An arginine projects from a helix of a Streptomyces anti-sigma factor antagonist, with a histidine, a glutamate and several leucines around it. This was the site addressed by an antibody Fv. Every structure and binding outcome described here was computed, and none was measured.

Target sequence: MAAEDAPVPEAAAGPEHGGPYVVRVSGDMDLDHAAELRATLAEALAQAPEGAEIIVDLRNSSFCDSSGLNTLLDARRQALQAGHVLRLAAPSHQLLRLLELTGSSGSFPLDAAVPG

Starting Fv: VH: QVQLQQSGPELVKPGASVKMSCKASGYTYTLNFIGWVKQRTGQGLEWIGEIVPGQGSTYYNEKFKDKATLTADKSSNTAYMQLSSLTSEDSAVYFCARFRILSEYFDLYWGQGTTVTVSS VL: DIELTQSPASLSASVGETVTITCRASGNINSRLAWYQQKQGKSPQLLVYKASNLADGVPSRFSGSGSGTQYSLKINSLQPEDFGSYYCQHYYPYSPFTFGGGTKLEIK

Structure prediction before any mutation:
């Protein structure tokens, strides 16, 4: 059993901890869906391992209004209080534009694609 | 200071296509929106659309959806606009412009313009 | 898409006069309105953002006002360098940007 304790090279191996916690969001982030979105993000906060980044996968969400944005910002605040960084992955052009024009572009780390 | 450098003037035939460039230089923010604006001689300004070069995503004014195609090359920090099926109505100066908001301050930061002349 | 109706299309005024240019939006833009001055052959230059805030370096004789769908640019005590074209532009997040039709200001 000589190979079990061999170190994994940093260049060939992933991070020293498990990967980020990914939560998938589908559909519009608007007033009609804000409660469902809030519940989804709250569950992700409850399930995420201590210290993990939380990745909100937005591939299947093409619209966000002010209710959706406020729900994301609330989730960001709650994640910070719990010791997590909340990231947005694959945001639509519409969301990127909303973030910029509302002065919220610095509120979230952004990824073009879902990691991993 | 961000500067936008646009490609030189174009003289083109009706029915052809033309592609122009807008290269950003200076320090860039992680979200970088490049828009395009048309101005015919003695006429007003028309917003064509915008692109986020890092993401490749675009958003067009409906009037220009079938006329203009916006692309970008992130590695060279260059945005492109192609105009198709040219007519005399497309003869204009075309500006690229970057927009962002810092502390409520909104502005468009303009390139010098590219003149397109459509002539038979 | 939100349309901006700018008036007047052209305006002649003497040095020292006060003029007002208006811009009406087809829907509420929540004060996300900018004003630009354009000299012939040049790129537009920002005068006002968020309806009433003067851009850096703009003389205090310029002022913007309005909210909702109704906006104005006022120029007190016109100077010779104020001639040119003026445009309003909205940057409301939920619609593509658009410009008003412009106002040509001639000093006479």
């Amino acid at each position: 059993m000589a190979a079990e304790d061999a170190p994994v090279p940093e260049a060939a191996a992933g991070p020293e901890h498990g990967g980020p916690y990914v939560v998938r969001v589908s559909g519009d982030m608007d007033l009609d869906h804000a409660a469902e979105l809030r519940a989804t993000l709250a569950e992700a906060l409850a399930q995420a391992p201590e210290g993990a980044e939380i990745i909100v996968d937005l591939r299947n969400s093409s619209f966000c209004d002010s209710s959706g944005l406020n729900t994301l910002l609330d989730a960001r605040r709650q994640a910070l209080q719990a010791g997590h960084v909340l990231r947005l992955a694959a945001p639509s052009h519409q969301l990127l534009r909303l973030l910029e024009l509302t002065g919220s572009s610095g509120s979230f780390p952004l990824d073009a694609a879902v990691p991993g | 200071q961000v500067q936008l450098q646009q490609s030189g003037p174009e003289l083109v035939k009706p029915g052809a296509s033309v592609k122009m460039s807008c290269k950003a230089s200076g320090y860039t923010y992680t979200l970088n929106f490049i828009g395009w604006v048309k101005q015919r001689t003695g006429q007003g300004l028309e917003w064509i659309g915008e692109i986020v070069p890092g993401q490749g995503s675009t958003y067009y004014n409906e009037k220009f959806k079938d006329k203009a195609t916006l692309t970008a090359d992130k590695s060279s920090n260059t945005a492109y606009m192609q105009l198709s099926s040219l007519t005399s109505e497309d003869s204009a100066v075309y500006f690229c412009a970057r927009f962002r908001i810092l502390s409520e301050y909104f502005d468009l930061y303009w390139g010098q313009g590219t003149t397109v002349t459509v002539s038979s | 898409d939100i349309e901006l109706t700018q008036s007047p299309a052209s305006l002649s005024a003497s040095v020292g006069e006060t003029v007002t240019i208006t811009c009406r939006a087809s829907g509420n833009i929540n004060s996300r309105l900018a004003w630009y001055q354009q000299k012939q052959g040049k790129s537009p230059q920002l005068l006002v953002y968020k309806a009433s805030n003067l851009a850096d370096g703009v003389p205090s004789r310029f002022s913007g006002s309005g909210s909702g769908t109704q906006y104005s640019l006022k120029i007190n005590s016109l100077q010779p360098e104020d001639f040119g074209s003026y445009y309003c532009q909205h940057y409301y997040p939920y619609s593509p940007f658009t410009f008003g039709g412009g106002t040509k200001l001639e000093i006479k």

Heavy and light chain residues carry the prefixes H: and L:, target residues carry none, and numbering is sequential along each chain. In the starting model, the arginine, R97, formed a salt bridge with H:E50 and hydrogen bonds with the backbone of CDR-L3. H:F33 lay across H93, L96, R97 and E100, while CDR-H3 met L101. Each mutant was compared with the parent sequence, the best design up to that point.

H:T30P+H:Q55L+L:Y91V improved predicted binding and became the parent sequence. In CDR-H2, H:Q55 had rested on L96 and A112; leucine kept both and added L110 and D111. A nonpolar side chain plausibly suited this largely hydrophobic patch. Neither of the other new residues touched the target steadily, but the three substitutions came together, so none could be credited alone.

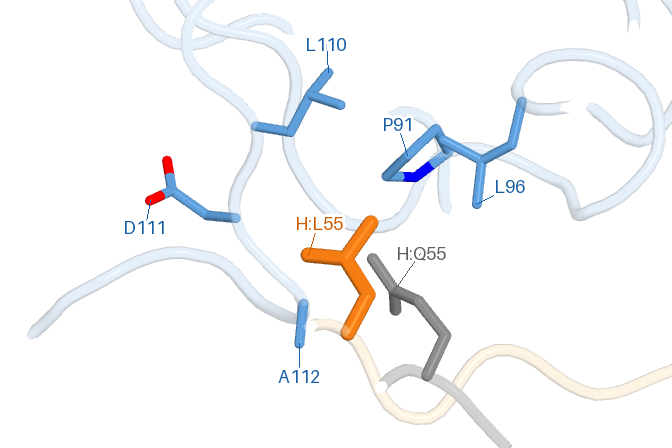
H:Q55L beside P91, L96, L110, D111 and A112, with the old side chain gray, the new one orange and target residues blue. Dashes in these pictures mark polar contacts in a single prediction; a bond that most other predictions lack is treated as absent in the text.

H:I101L, in CDR-H3, scored above the parent sequence and was carried forward. Both isomers made a main-chain hydrogen bond with the target's L101. Elsewhere, H:L31 regained L110 and H:S57 regained a backbone hydrogen bond to H93, both lost in the previous step. Moving the branch point away from the backbone may have let the Fv settle more comfortably.

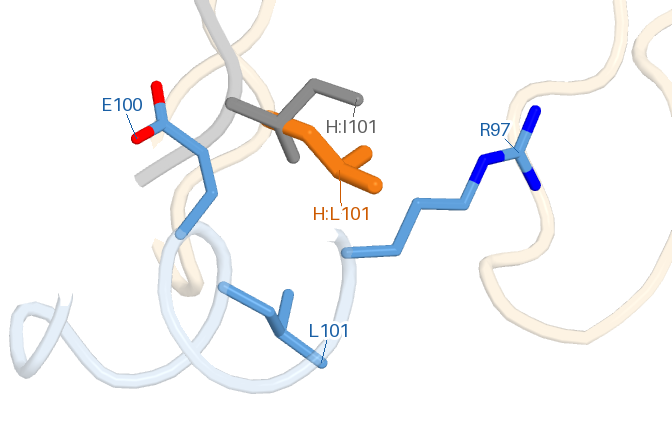
H:I101L with target residues R97, E100 and L101.

With H:Y59R+H:R100Q+H:L102R, predicted binding was much weaker. H:Y59 had lain against H93 and R97, whereas arginine kept only H93. H:Q100 gave up a salt bridge to E100, and H:R102 lost the leucine's packing on that same glutamate. The pose shifted, and CDR-H3 lost its main-chain bonds to L101. Charge repulsion near R97 and the missing salt bridge were both plausible causes.

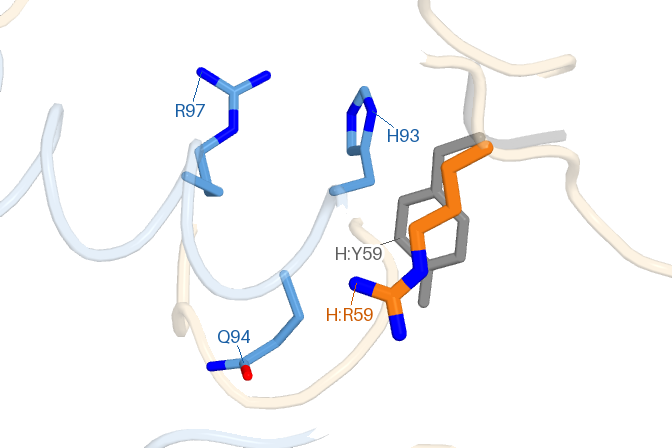
H:Y59R with target residues H93, Q94 and R97.

H:L101E+H:S103G+L:Y92L came out behind in the prediction. H:L101 and H:S103 had each bonded to the backbone of the target's L101; the glutamate merely packed against it, and the glycine grazed it. L:L92 lost the tyrosine's backbone bond to R97. H:R98 gained a salt bridge to E100 but also approached the like-charged R97. The lost hydrogen bonds may have outweighed that gain.

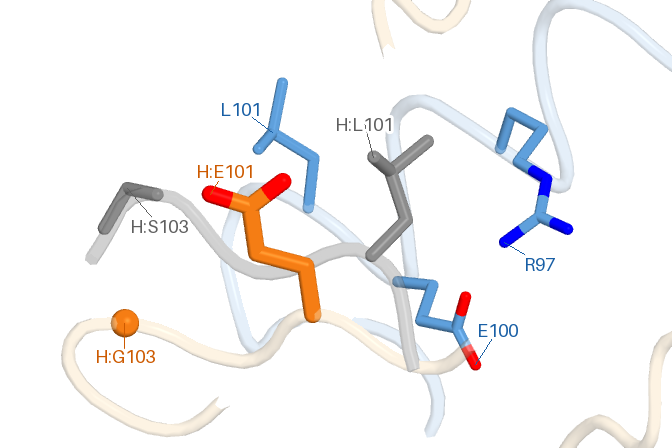
H:L101E and H:S103G with target residues R97, E100 and L101.

L:F97W, in CDR-L3, underperformed in silico. Tryptophan lay against the target's R97 as phenylalanine had, but the backbone bonds from L:P93 to R97 and from H:S57 to H93 disappeared. The larger ring may have nudged its neighbours out of position.

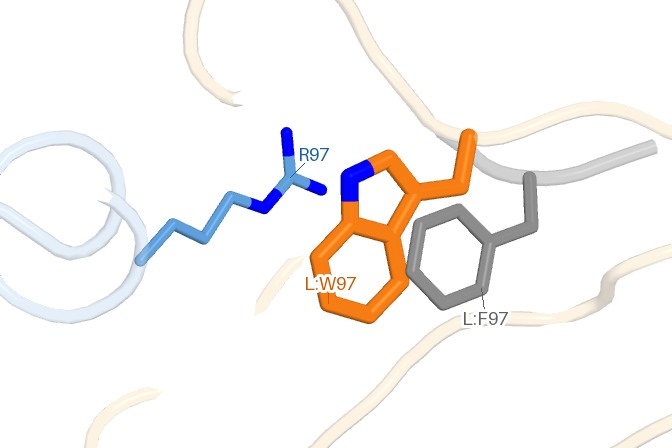
L:F97W next to the target's R97.

H:F33Y, in CDR-H1, scored far below the parent sequence. The phenylalanine had sat centrally against H93, L96, R97 and E100, and the mutant could not be placed reliably on the target. Tyrosine adds only a hydroxyl, which suggested that this spot had no room or bonding partner for one.

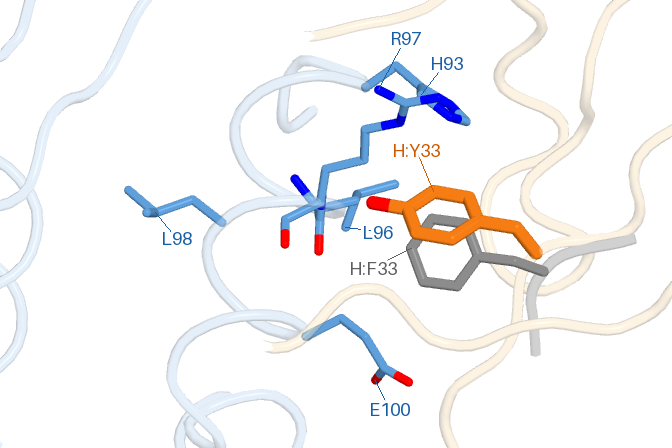
H:F33Y overlaid on the parent pose, with H93, L96, R97, L98 and E100.

Predicted binding was sharply reduced for H:E50R+H:S57L+L:S95D. H:E50 had paired with R97 and hydrogen-bonded to H93, H:S57 had also bonded to H93, and the backbone of L:S95 had engaged R97. No dependable binding mode emerged. Setting an arginine opposite R97 and removing the serine hydroxyl beside H93 probably disrupted this polar network, although the individual effects were not separated.

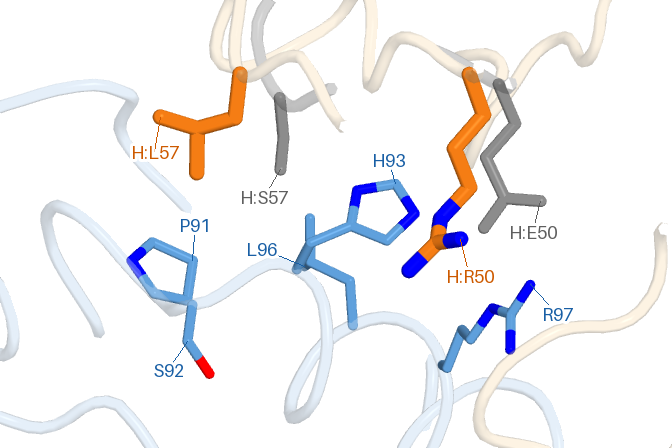
H:S57L and H:E50R overlaid on the parent pose, with P91, S92, H93, L96 and R97.

H:Y59H fell far behind in the prediction. The tyrosine had covered both H93 and R97, and with histidine the position of the Fv became uncertain. Together with the earlier arginine mutant, this hinted that the two target side chains favored a broad, neutral aromatic ring.

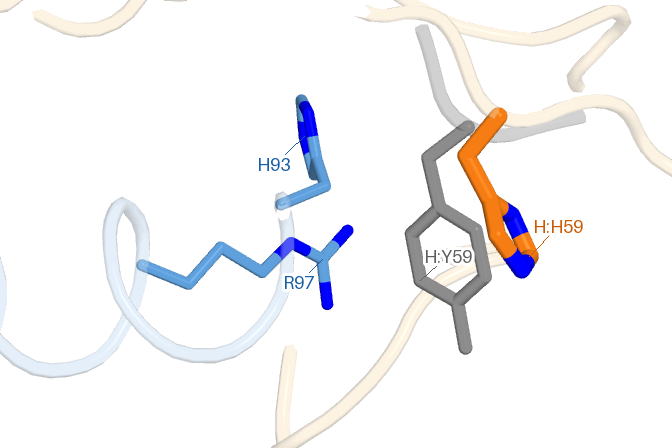
H:Y59H overlaid on the parent pose, with H93 and R97.

For H:T58Y, predicted binding was far weaker. The threonine had only brushed H93, yet the mutant yielded no trustworthy placement. So faint a contact did not explain the result; a bulky ring between H:S57 and H:Y59 may have disturbed the way CDR-H2 presented them.

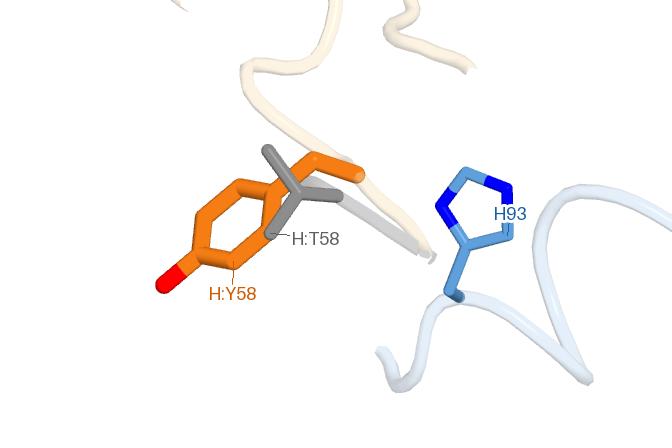
H:T58Y overlaid on the parent pose, near H93.

L:R32F outperformed the parent sequence in silico and replaced it. In CDR-L1, the arginine had hardly reached the target's L101, whereas phenylalanine packed against it. Covering a leucine with a nonpolar ring probably outweighed the two contacts that were lost, those of H:L102 with E100 and the L:Y92 backbone with R97.

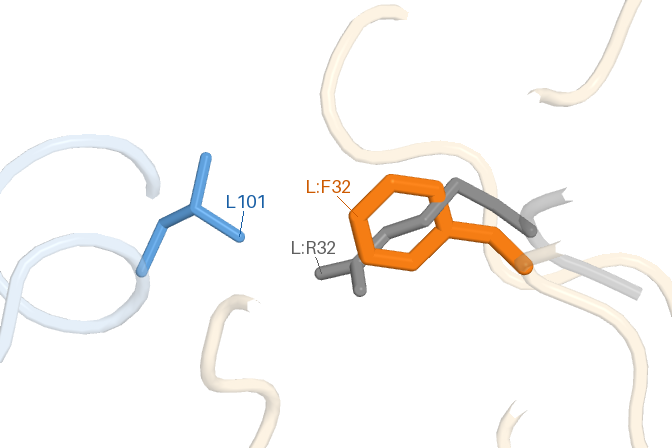
L:R32F beside the target's L101.

L:P93E greatly reduced predicted binding. The proline had bonded to R97 through its backbone while its ring rested on L101. Glutamate made no lasting contact, despite the positive charge nearby, and H:L101 lost its main-chain bond to the target's L101. Proline's rigidity probably helped hold CDR-L3 in a shape that served both target residues.

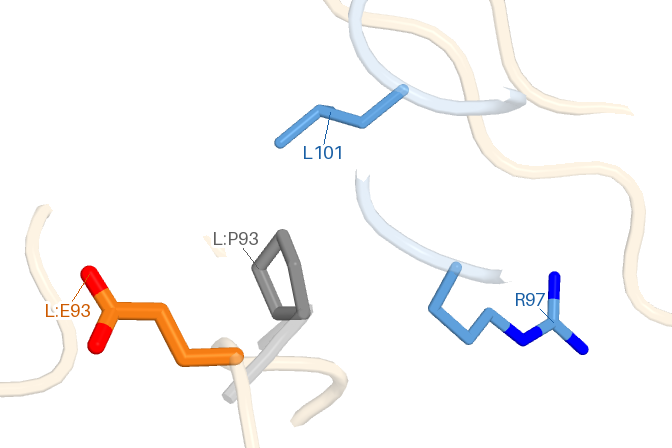
L:P93E with target residues R97 and L101.

H:L101M scored below the parent sequence. Methionine kept the main-chain bond to the target's L101, packed on that residue and added a backbone bond to E100. However, H:S57 and L:P93 lost their backbone bonds to H93 and R97, and H:L55 left A112. As with isoleucine, the side chain's shape seemed to affect how the rest of the Fv was seated.

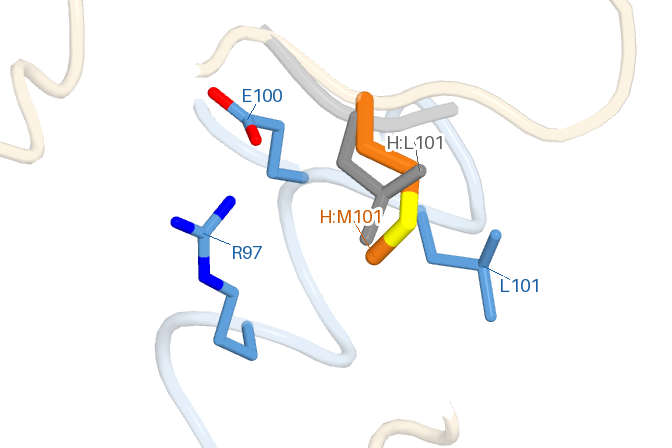
H:L101M with target residues R97, E100 and L101.

H:L55Y underperformed by a wide margin in silico. Tyrosine touched L96, L110, D111 and A112, just as leucine had, although H:L31 lost L110. The contacts did not account for so large a drop, but the patch may have accommodated a bulky, polar-tipped ring poorly.

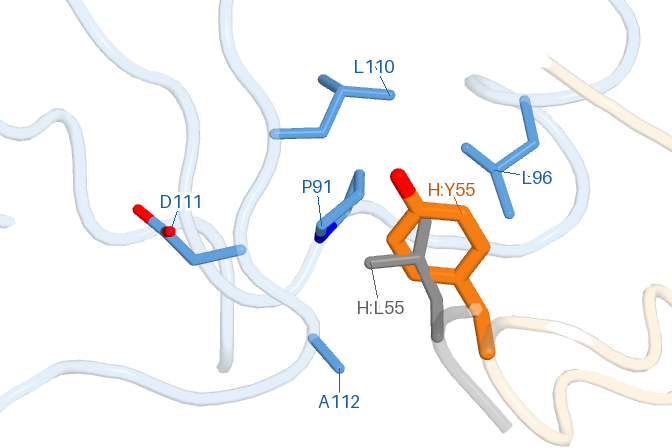
H:L55Y among P91, L96, L110, D111 and A112.

H:L55I left predicted binding essentially unchanged, so leucine stayed. Isoleucine kept the same partners and also reached P91. The patch apparently accepted either branched aliphatic side chain.

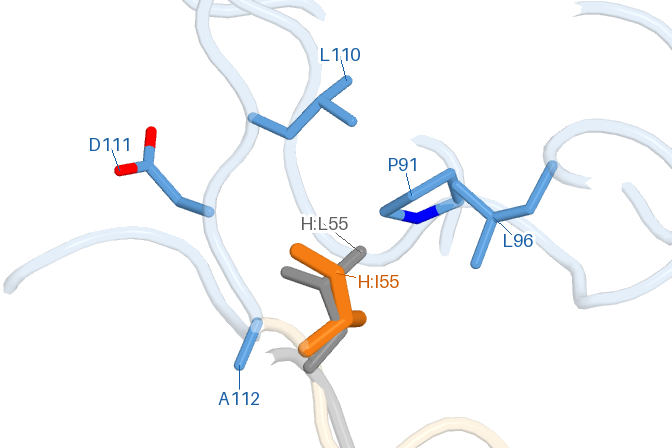
H:L55I among P91, L96, L110, D111 and A112.

The best design overall was H:T30P+H:Q55L+H:I101L+L:R32F+L:Y91V. Its predicted binding was far stronger than that of the starting Fv, and its interface was modelled with confidence.

Final Fv: VH: QVQLQQSGPELVKPGASVKMSCKASGYTYPLNFIGWVKQRTGQGLEWIGEIVPGLGSTYYNEKFKDKATLTADKSSNTAYMQLSSLTSEDSAVYFCARFRLLSEYFDLYWGQGTTVTVSS VL: DIELTQSPASLSASVGETVTITCRASGNINSFLAWYQQKQGKSPQLLVYKASNLADGVPSRFSGSGSGTQYSLKINSLQPEDFGSYYCQHVYPYSPFTFGGGTKLEIK

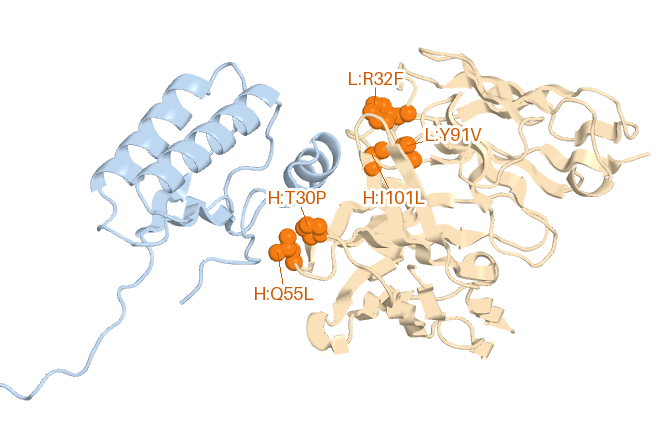
The final complex, with the target pale blue, the binder pale orange and side chains that differ from the start as orange spheres.

The predictions favored a polar core flanked by hydrophobic packing. H93 and R97 were best served by keeping the acidic H:E50, the small hydrogen-bonding H:S57 and the CDR-L3 backbone around L:P93, framed by the rings of H:F33, H:Y59 and L:F97. On one flank, L96, L110 and A112 favored leucine or isoleucine at H:55. On the other, the target's L101 favored phenylalanine at L:32 and main-chain bonds from CDR-H3, with leucine at H:101.

The models argued against enlarging the rings at H:33 and L:97, placing tyrosine at H:55 or H:58, and exchanging H:Y59 for histidine or L:P93 for glutamate. Mutants that brought positive charge toward R97 also fared badly, though always alongside other substitutions. Extra local contacts did not ensure stronger predicted binding, particularly when hydrogen bonds to H93 and R97 were lost in exchange.